Reshaping a minibinder against a head-tail adaptor protein

The target, a head-tail adaptor protein: MGREADSASRLLAKNGELVTIQFPGSPSYDPVTGAAAAVQAATSVAANGYPAAYTSANIDGTVIRQNDIRLLLELISPRPIRGCLAVVDGVTYQVLDVQAIRKEAADVMFICQIRAS

The starting binder, 81 residues long: SSPEAERLFREVMRLIRETGIAPLSGRSEAAAVRRKIEAGFAAGLSREEILRLLVEKYRRRIERFRNSDEITAAILREALR

Modelled complex:
């Protein structure tokens, strides 16, 4: 982890809270029969995150909604993606968008748009 | 849920909604509050004990949201140095 990612993680640990990112499992399929053969297991990664609000200037009611959370998330592997779930204080959110913050071709942290159902 | 749990739920949600913090007022947050109340009664806590614990927990969450612009700027500034 680079110095910038370490610094971001320390600030997130100091000011934020522990969250969980859930990566859904996926089936594999027999190429001959098409039947489900194996399931790649769902996994979970704990990480420091800071749930922030979007500003009123960013809220448009379609892409970014007033109840959406802007989750600042420390560097994790694998990267979070659309379709992951984020669990924050016992509430499960869908990850709708992920922006990687990068410096010199290395990831430093993520900003996730998350929405409760 | 019991009538006592429902009254406590409405009281807690009223306090949260008075803050004006939209993400905390949503349906999934309300369901989580209800689950915490039910768990508290199942664990033998009194109404007053449950209320005290929830008020303290949500006070911390409210503080994070209210400070979010400053903290977000600080974290991004550090990340982009």
């Amino acid at each position: 982890m680079g110095r910038e990612a370490d610094s971001a993680s320390r600030l997130l640990a100091k000011n934020g809270e522990l969250v969980t990112i859930q990566f859904p499992g996926s089936p594999s399929y027999d190429p001959v029969t098409g039947a489900a053969a194996a399931v790649q297991a769902a996994t979970s990664v704990a990480a420091n995150g800071y749930p922030a609000a979007y500003t009123s200037a960013n809220i448009d009611g379609t892409v970014i909604r007033q109840n959406d959370i802007r989750l600042l998330l420390e560097l994790i592997s694998p990267r979070p993606i659309r379709g992951c779930l984020a669990v924050v204080d016992g509430v499960t959110y869908q990850v709708l968008d992920v922006q990687a913050i990068r410096k010199e071709a290395a990831d430093v942290m993520f900003i996730c748009q998350i929405r409760a159902s | 849920s019991s009538p006592e749990a429902e009254r406590l739920f409405r009281e807690v949600m009223r306090l949260i909604r008075e803050t004006g913090i939209a993400p905390l007022s949503g349906r999934s947050e309300a369901a989580a509050v209800r689950r915490k109340i039910e768990a508290g009664f199942a664990a033998g806590l009194s109404r007053e004990e449950i209320l005290r614990l929830l008020v303290e927990k949500y006070r911390r969450r409210i503080e994070r949201f209210r400070n979010s612009d400053e903290i977000t700027a600080a974290i991004l500034r550090e990340a982009l140095r």

The site includes a largely nonpolar patch (target L11, L12, Y50, L72 and M109), a strand (target Y50 to A52) and acidic side chains (target E17 and D89). The binder meets it mainly with helix 3, helped by helix 2 and the preceding loop. Below, residues belong to the binder unless marked as the target's.

All structures and binding outcomes here are computed predictions, not measurements. Each step makes replacements in the working design, the best one so far.

In the starting binder, E29 hydrogen-bonds to target Y93, and R64 forms a salt bridge with target E17. Is the E29N, R64L variant predicted to be a stronger binder? No, weaker. L64 lies against target Y50 and P51 but cannot pair with an acid, and N29 only grazes target V91. Either lost polar link could be responsible.

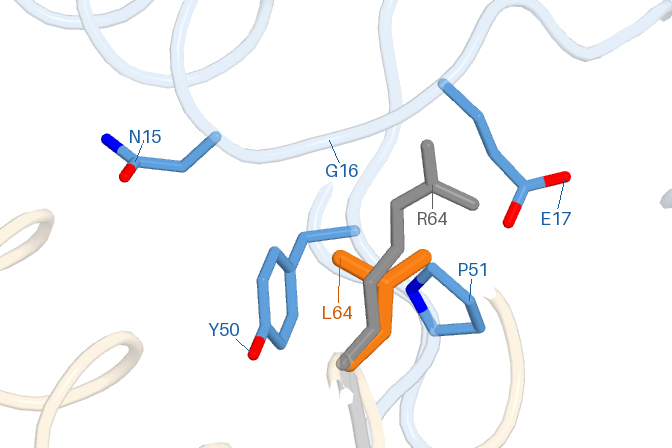
R64L beside target E17, Y50 and P51, with the old side chain gray, the new one orange and target residues blue. Here and below, any dashes link polar atoms that lie close in one sampled model; only those that persist from model to model count as bonds in the text.

A22, in the loop, touches target Q66, while K57 in helix 3 pairs with target D89. Do A22P and K57H give better predicted affinity? Yes, better, and this becomes the working design. H57 hydrogen-bonds to target D89, and R61 gains a salt bridge to target E17. That rearrangement may outweigh the contacts lost at positions 22 and 23.

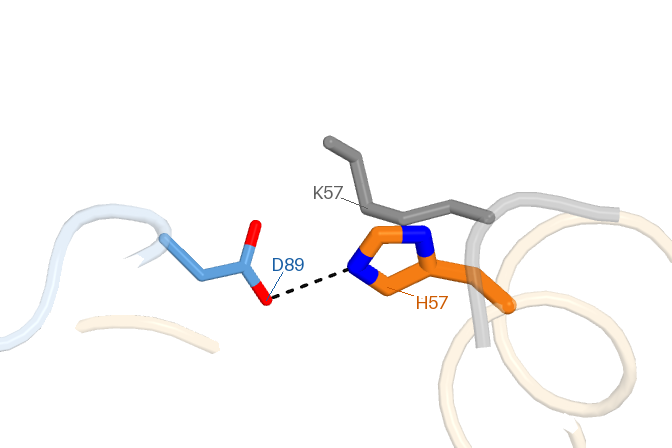
K57H beside target D89.

In helix 2, S28 skims the target's C-terminus and E29 rests on target V91 and A116. I71 in helix 3 meets target N15 and Y50. Is the S28Q, E29H, I71L variant predicted to bind worse than the working design? Yes, worse. Q28 stays peripheral, H29 loses target A116, and L71 loses target N15, suggesting a looser fit despite gains elsewhere.

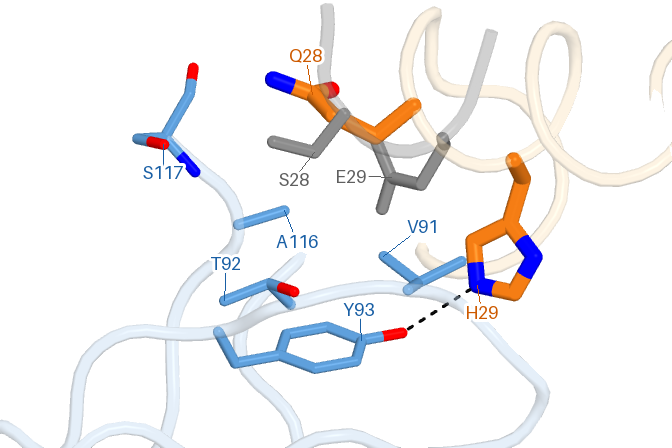
S28Q and E29H near target V91, A116 and S117.

F65 in helix 3 covers target A52, A53 and I69, and nearby S68 hydrogen-bonds to the backbone of target A53. Would F65R and S68F, with S28H at the rim, be expected to raise or lower binding? Lower it greatly, most likely. No reliable bound arrangement emerges. A charge on a nonpolar surface and a ring in serine's small space are both plausible causes.

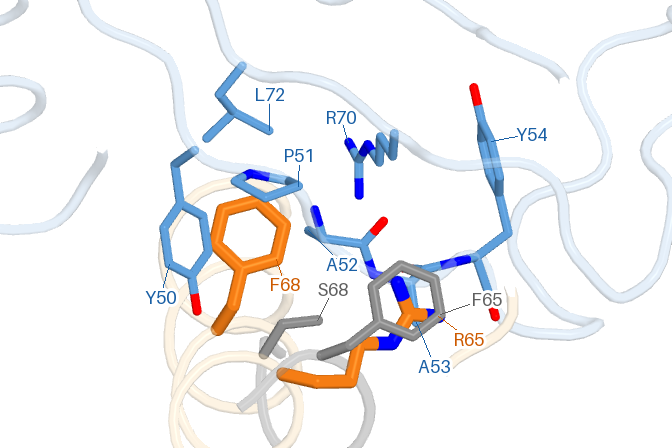
S68F and F65R, laid onto the earlier design's pose, near target Y50, A52 and A53.

S68 also touches target Y50 and A52, while L80 leans on target I101 and makes a backbone hydrogen bond to target K103. Are S68D and L80Y favourable or unfavourable for predicted binding? Unfavourable. D68 keeps serine's contacts, but Y80 loses the bond to target K103. That loss, or the cost of partly burying a charge, may explain the drop.

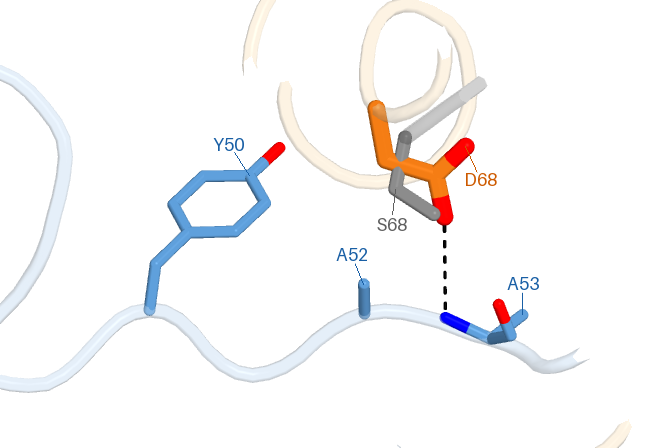
S68D beside target Y50, A52 and A53.

K36 in helix 2 pairs with target D89, and I75 in helix 3 nestles in the nonpolar patch. Is the K36H, I75W variant modelled as a stronger binder? No, far weaker, and it cannot be placed on the target with confidence. Tryptophan may be too large for the patch, and mostly neutral histidine is a poor substitute for lysine's charge.

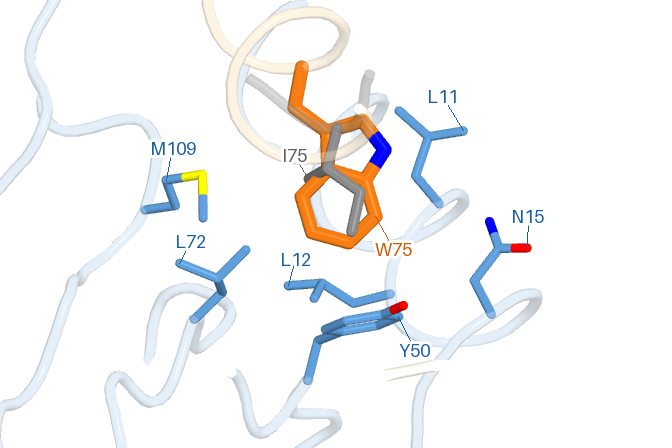
I75W among target L11, L12, Y50, L72 and M109.

A32 in helix 2 touches target V91, while R64 engages target N15, E17 and Y50. Do A32W and R64V improve predicted affinity? No, it is much poorer, and the binding geometry is uncertain. Valine lacks arginine's reach and charge, and tryptophan may crowd helix 2 away.

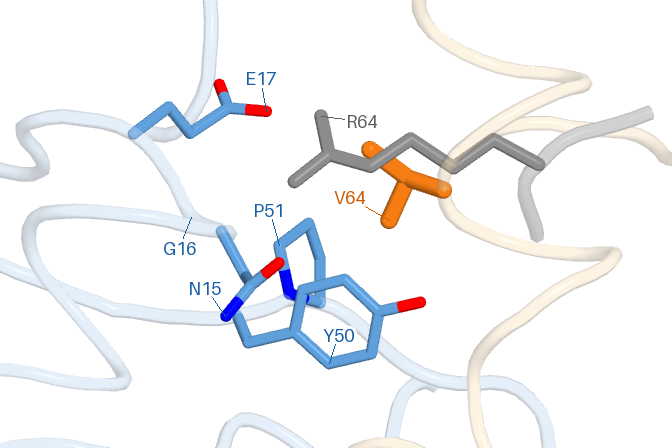
R64V near target N15, E17 and Y50.

R61 bridges target E17 and D89, one helical turn from where F65 covers target A52. Is the R61L, F65L variant expected to bind worse? Yes, far worse, with no dependable model of the complex. Leucine can supply neither the charge nor the broad ring, and either omission could matter.

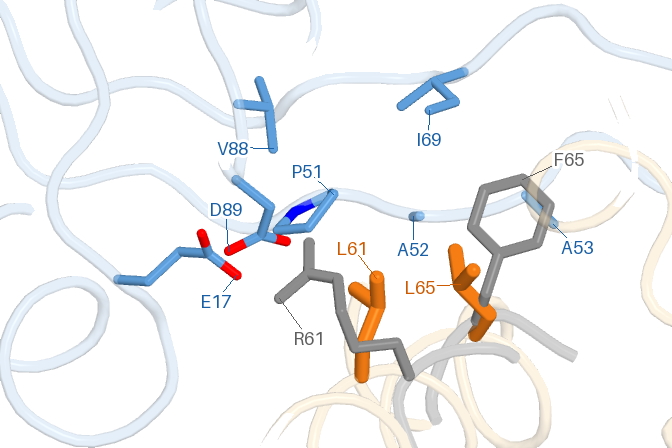
F65L and R61L near target E17, A52, I69 and D89.

H57 hydrogen-bonds to target D89, and R64 pairs with target E17. Would H57N and R64S be expected to raise or lower binding? Lower it sharply, leaving the contacts unresolved. Every variant lacking R64 has fallen behind, which suggests that it matters, although it is never replaced alone.

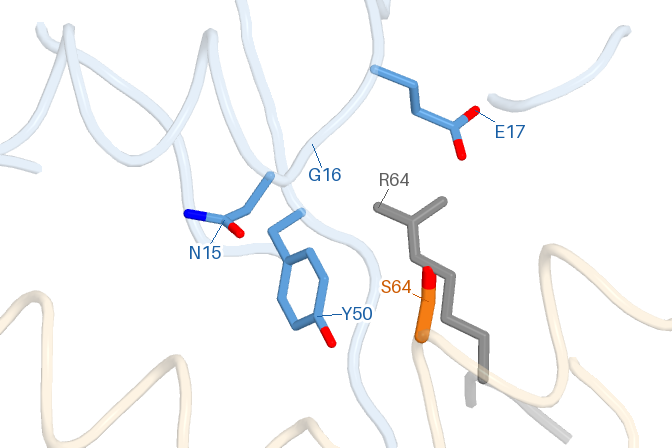
R64S near target N15, G16, E17 and Y50.

P23 in the loop has no lasting contact, while F65 lies over target A52, A53 and I69. Are P23A and F65Y favourable or unfavourable for predicted binding? Favourable, and both are carried forward. Y65 covers target P51, A52 and A53, A23 reaches target I69, and P22 meets target Q66 and N67. Removing a proline may let the loop settle, while tyrosine preserves aromatic packing.

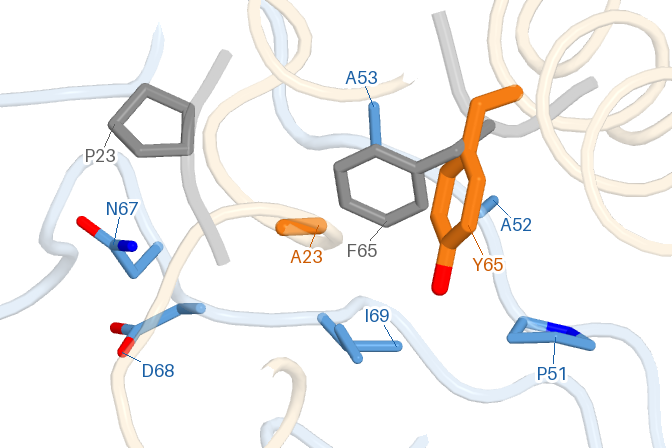
F65Y and P23A near target P51, A52, A53, N67 and I69.

F9 in helix 1, L24 in the loop and L53 in helix 3 make no consistent contact with the target. Is the F9Y, L24F, L53A variant predicted to bind more strongly? No, about equally, so the working design stands. The new side chains also stay off the target, and small contact changes elsewhere appear to balance.

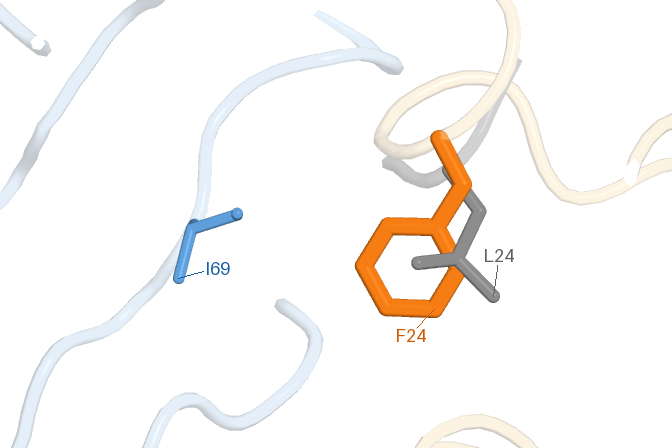
L24F with target I69.

G26 in the loop has no settled contact, and A32 now only brushes target D89 and V91. Do G26T and A32V give better computed affinity? No, much poorer. T26 meets target N67 and V32 meets target V91, but R35 and K36 lose hydrogen bonds to the target backbone. The contacts hardly explain so large a drop; perhaps the loop needs glycine's flexibility.

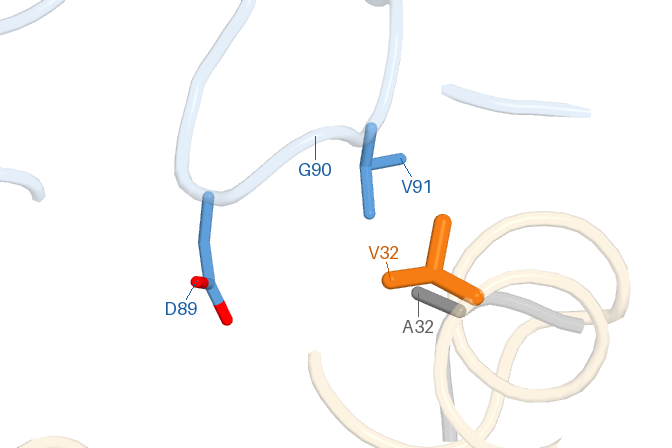
A32V beside target D89, G90 and V91.

Near the end of helix 3, L76 touches target M109 and I111, and L80 touches target I101, K103 and V108. Is the L76N, L80S variant predicted to bind worse? No, it is about equivalent, and it is not kept. Both positions lose their packing, though the backbone bond to target K103 survives. These leucines seem to contribute little.

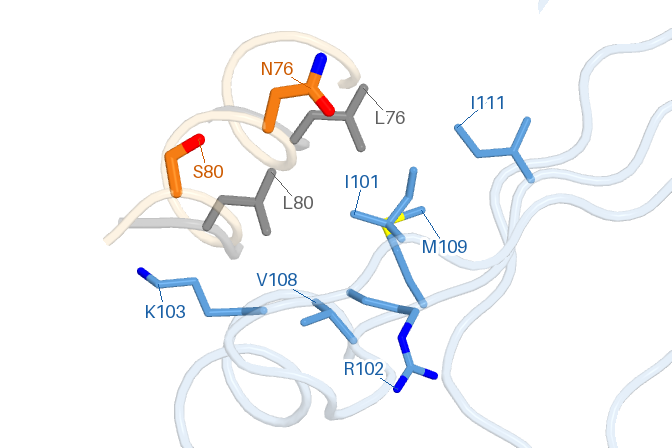
L80S and L76N near target I101, K103, M109 and I111.

H57 hydrogen-bonds to target D89, E70 has no regular target partner, and the backbone of terminal R81 bonds to target K103. Would H57K, E70A and R81Q be expected to raise or lower binding? Lower it considerably. Q81 keeps its bond and K57 pairs with target D89, but R61 loses target E17 and Y65 loses target A52. As the starting design also hints, lysine here may disfavour R61's bridging position.

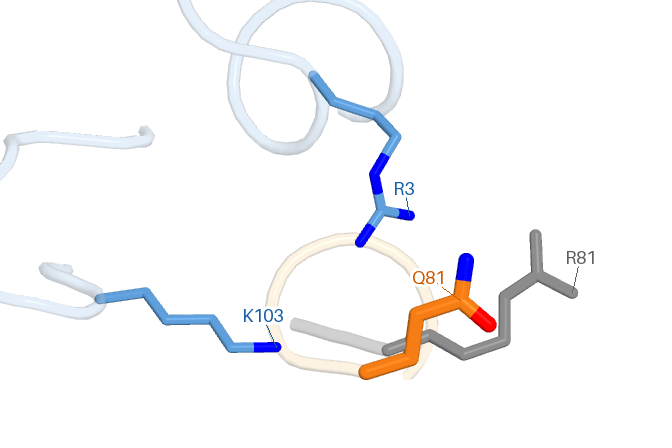
R81Q near target R3 and K103.

A32 grazes target D89 and V91, E56 in helix 3 stays off the target, and S68 contacts target Y50, A52 and A53. Are A32V, E56P and S68G favourable or unfavourable for predicted binding? Favourable, and all three enter the working design. V32 rests on target V91, G68 gives up serine's hydrogen bond, and R64 gains one to target N15. Glycine may let the helix seat differently, but the contacts reveal no role for proline, which usually strains helices. The presence of V32 here points to G26T as the likelier problem earlier.

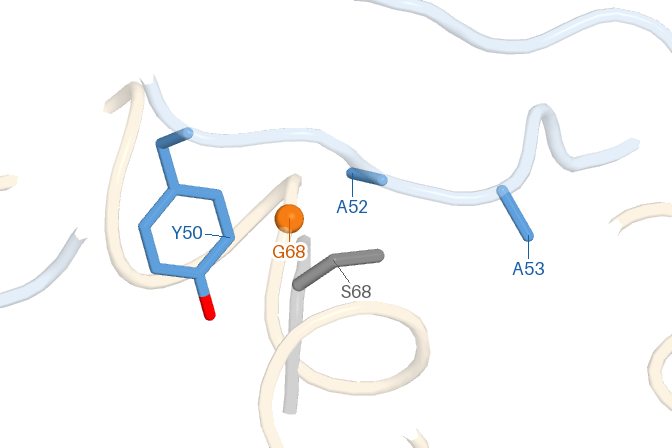
S68G beside target Y50, A52 and A53.

R61 spans target E17 and D89, while L80 lies against target K103 and V108. Is the R61Y, L80Y variant predicted to be a stronger binder? No, far weaker, with no trustworthy placement. Losing arginine's salt bridges is a likely cause, although L80Y also appears in an earlier setback.

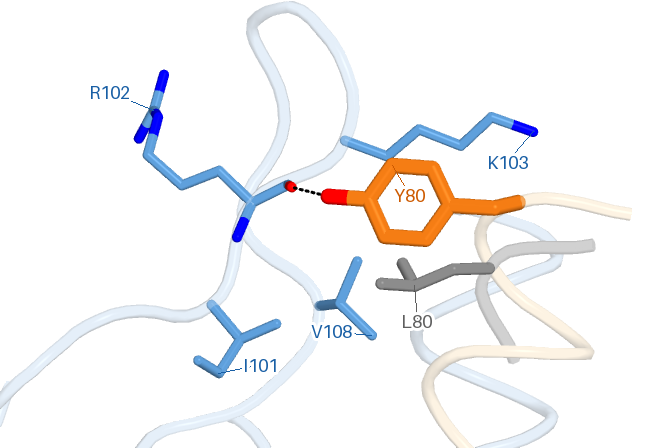
L80Y near target I101, K103 and V108.

The best design overall carries A22P, P23A, A32V, E56P, K57H, F65Y and S68G, and is predicted to bind far better than the start, with a confidently modelled interface. Its sequence is: SSPEAERLFREVMRLIRETGIPALSGRSEAAVVRRKIEAGFAAGLSREEILRLLVPHYRRRIERYRNGDEITAAILREALR

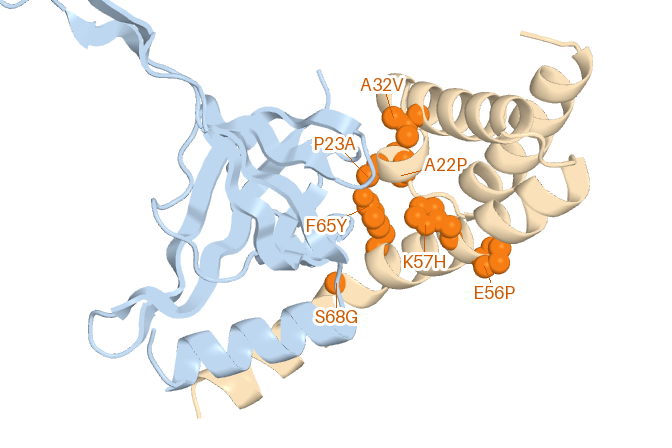
The final complex, with the target pale blue, the binder pale orange and side chains that differ from the start as orange spheres.

Since replacements always come in groups, the lessons for single positions are inferences. The predictions favour arginines at 61 and 64 facing the target's acidic E17 and D89, supported by K36 and H57. They favour an aromatic ring at 65 over target P51 and A52, a very small residue at 68, and isoleucines at 71 and 75 on the nonpolar patch. At the edge, they favour P22, A23 and G26 in the loop, E29 by target Y93, and a modest nonpolar residue at 32 against target V91.

Positions 76 and 80 tolerate small polar residues. What the predictions argue against is removing either central arginine, giving up the ring at 65, or introducing bulky rings at 32, 68, 75 or 80.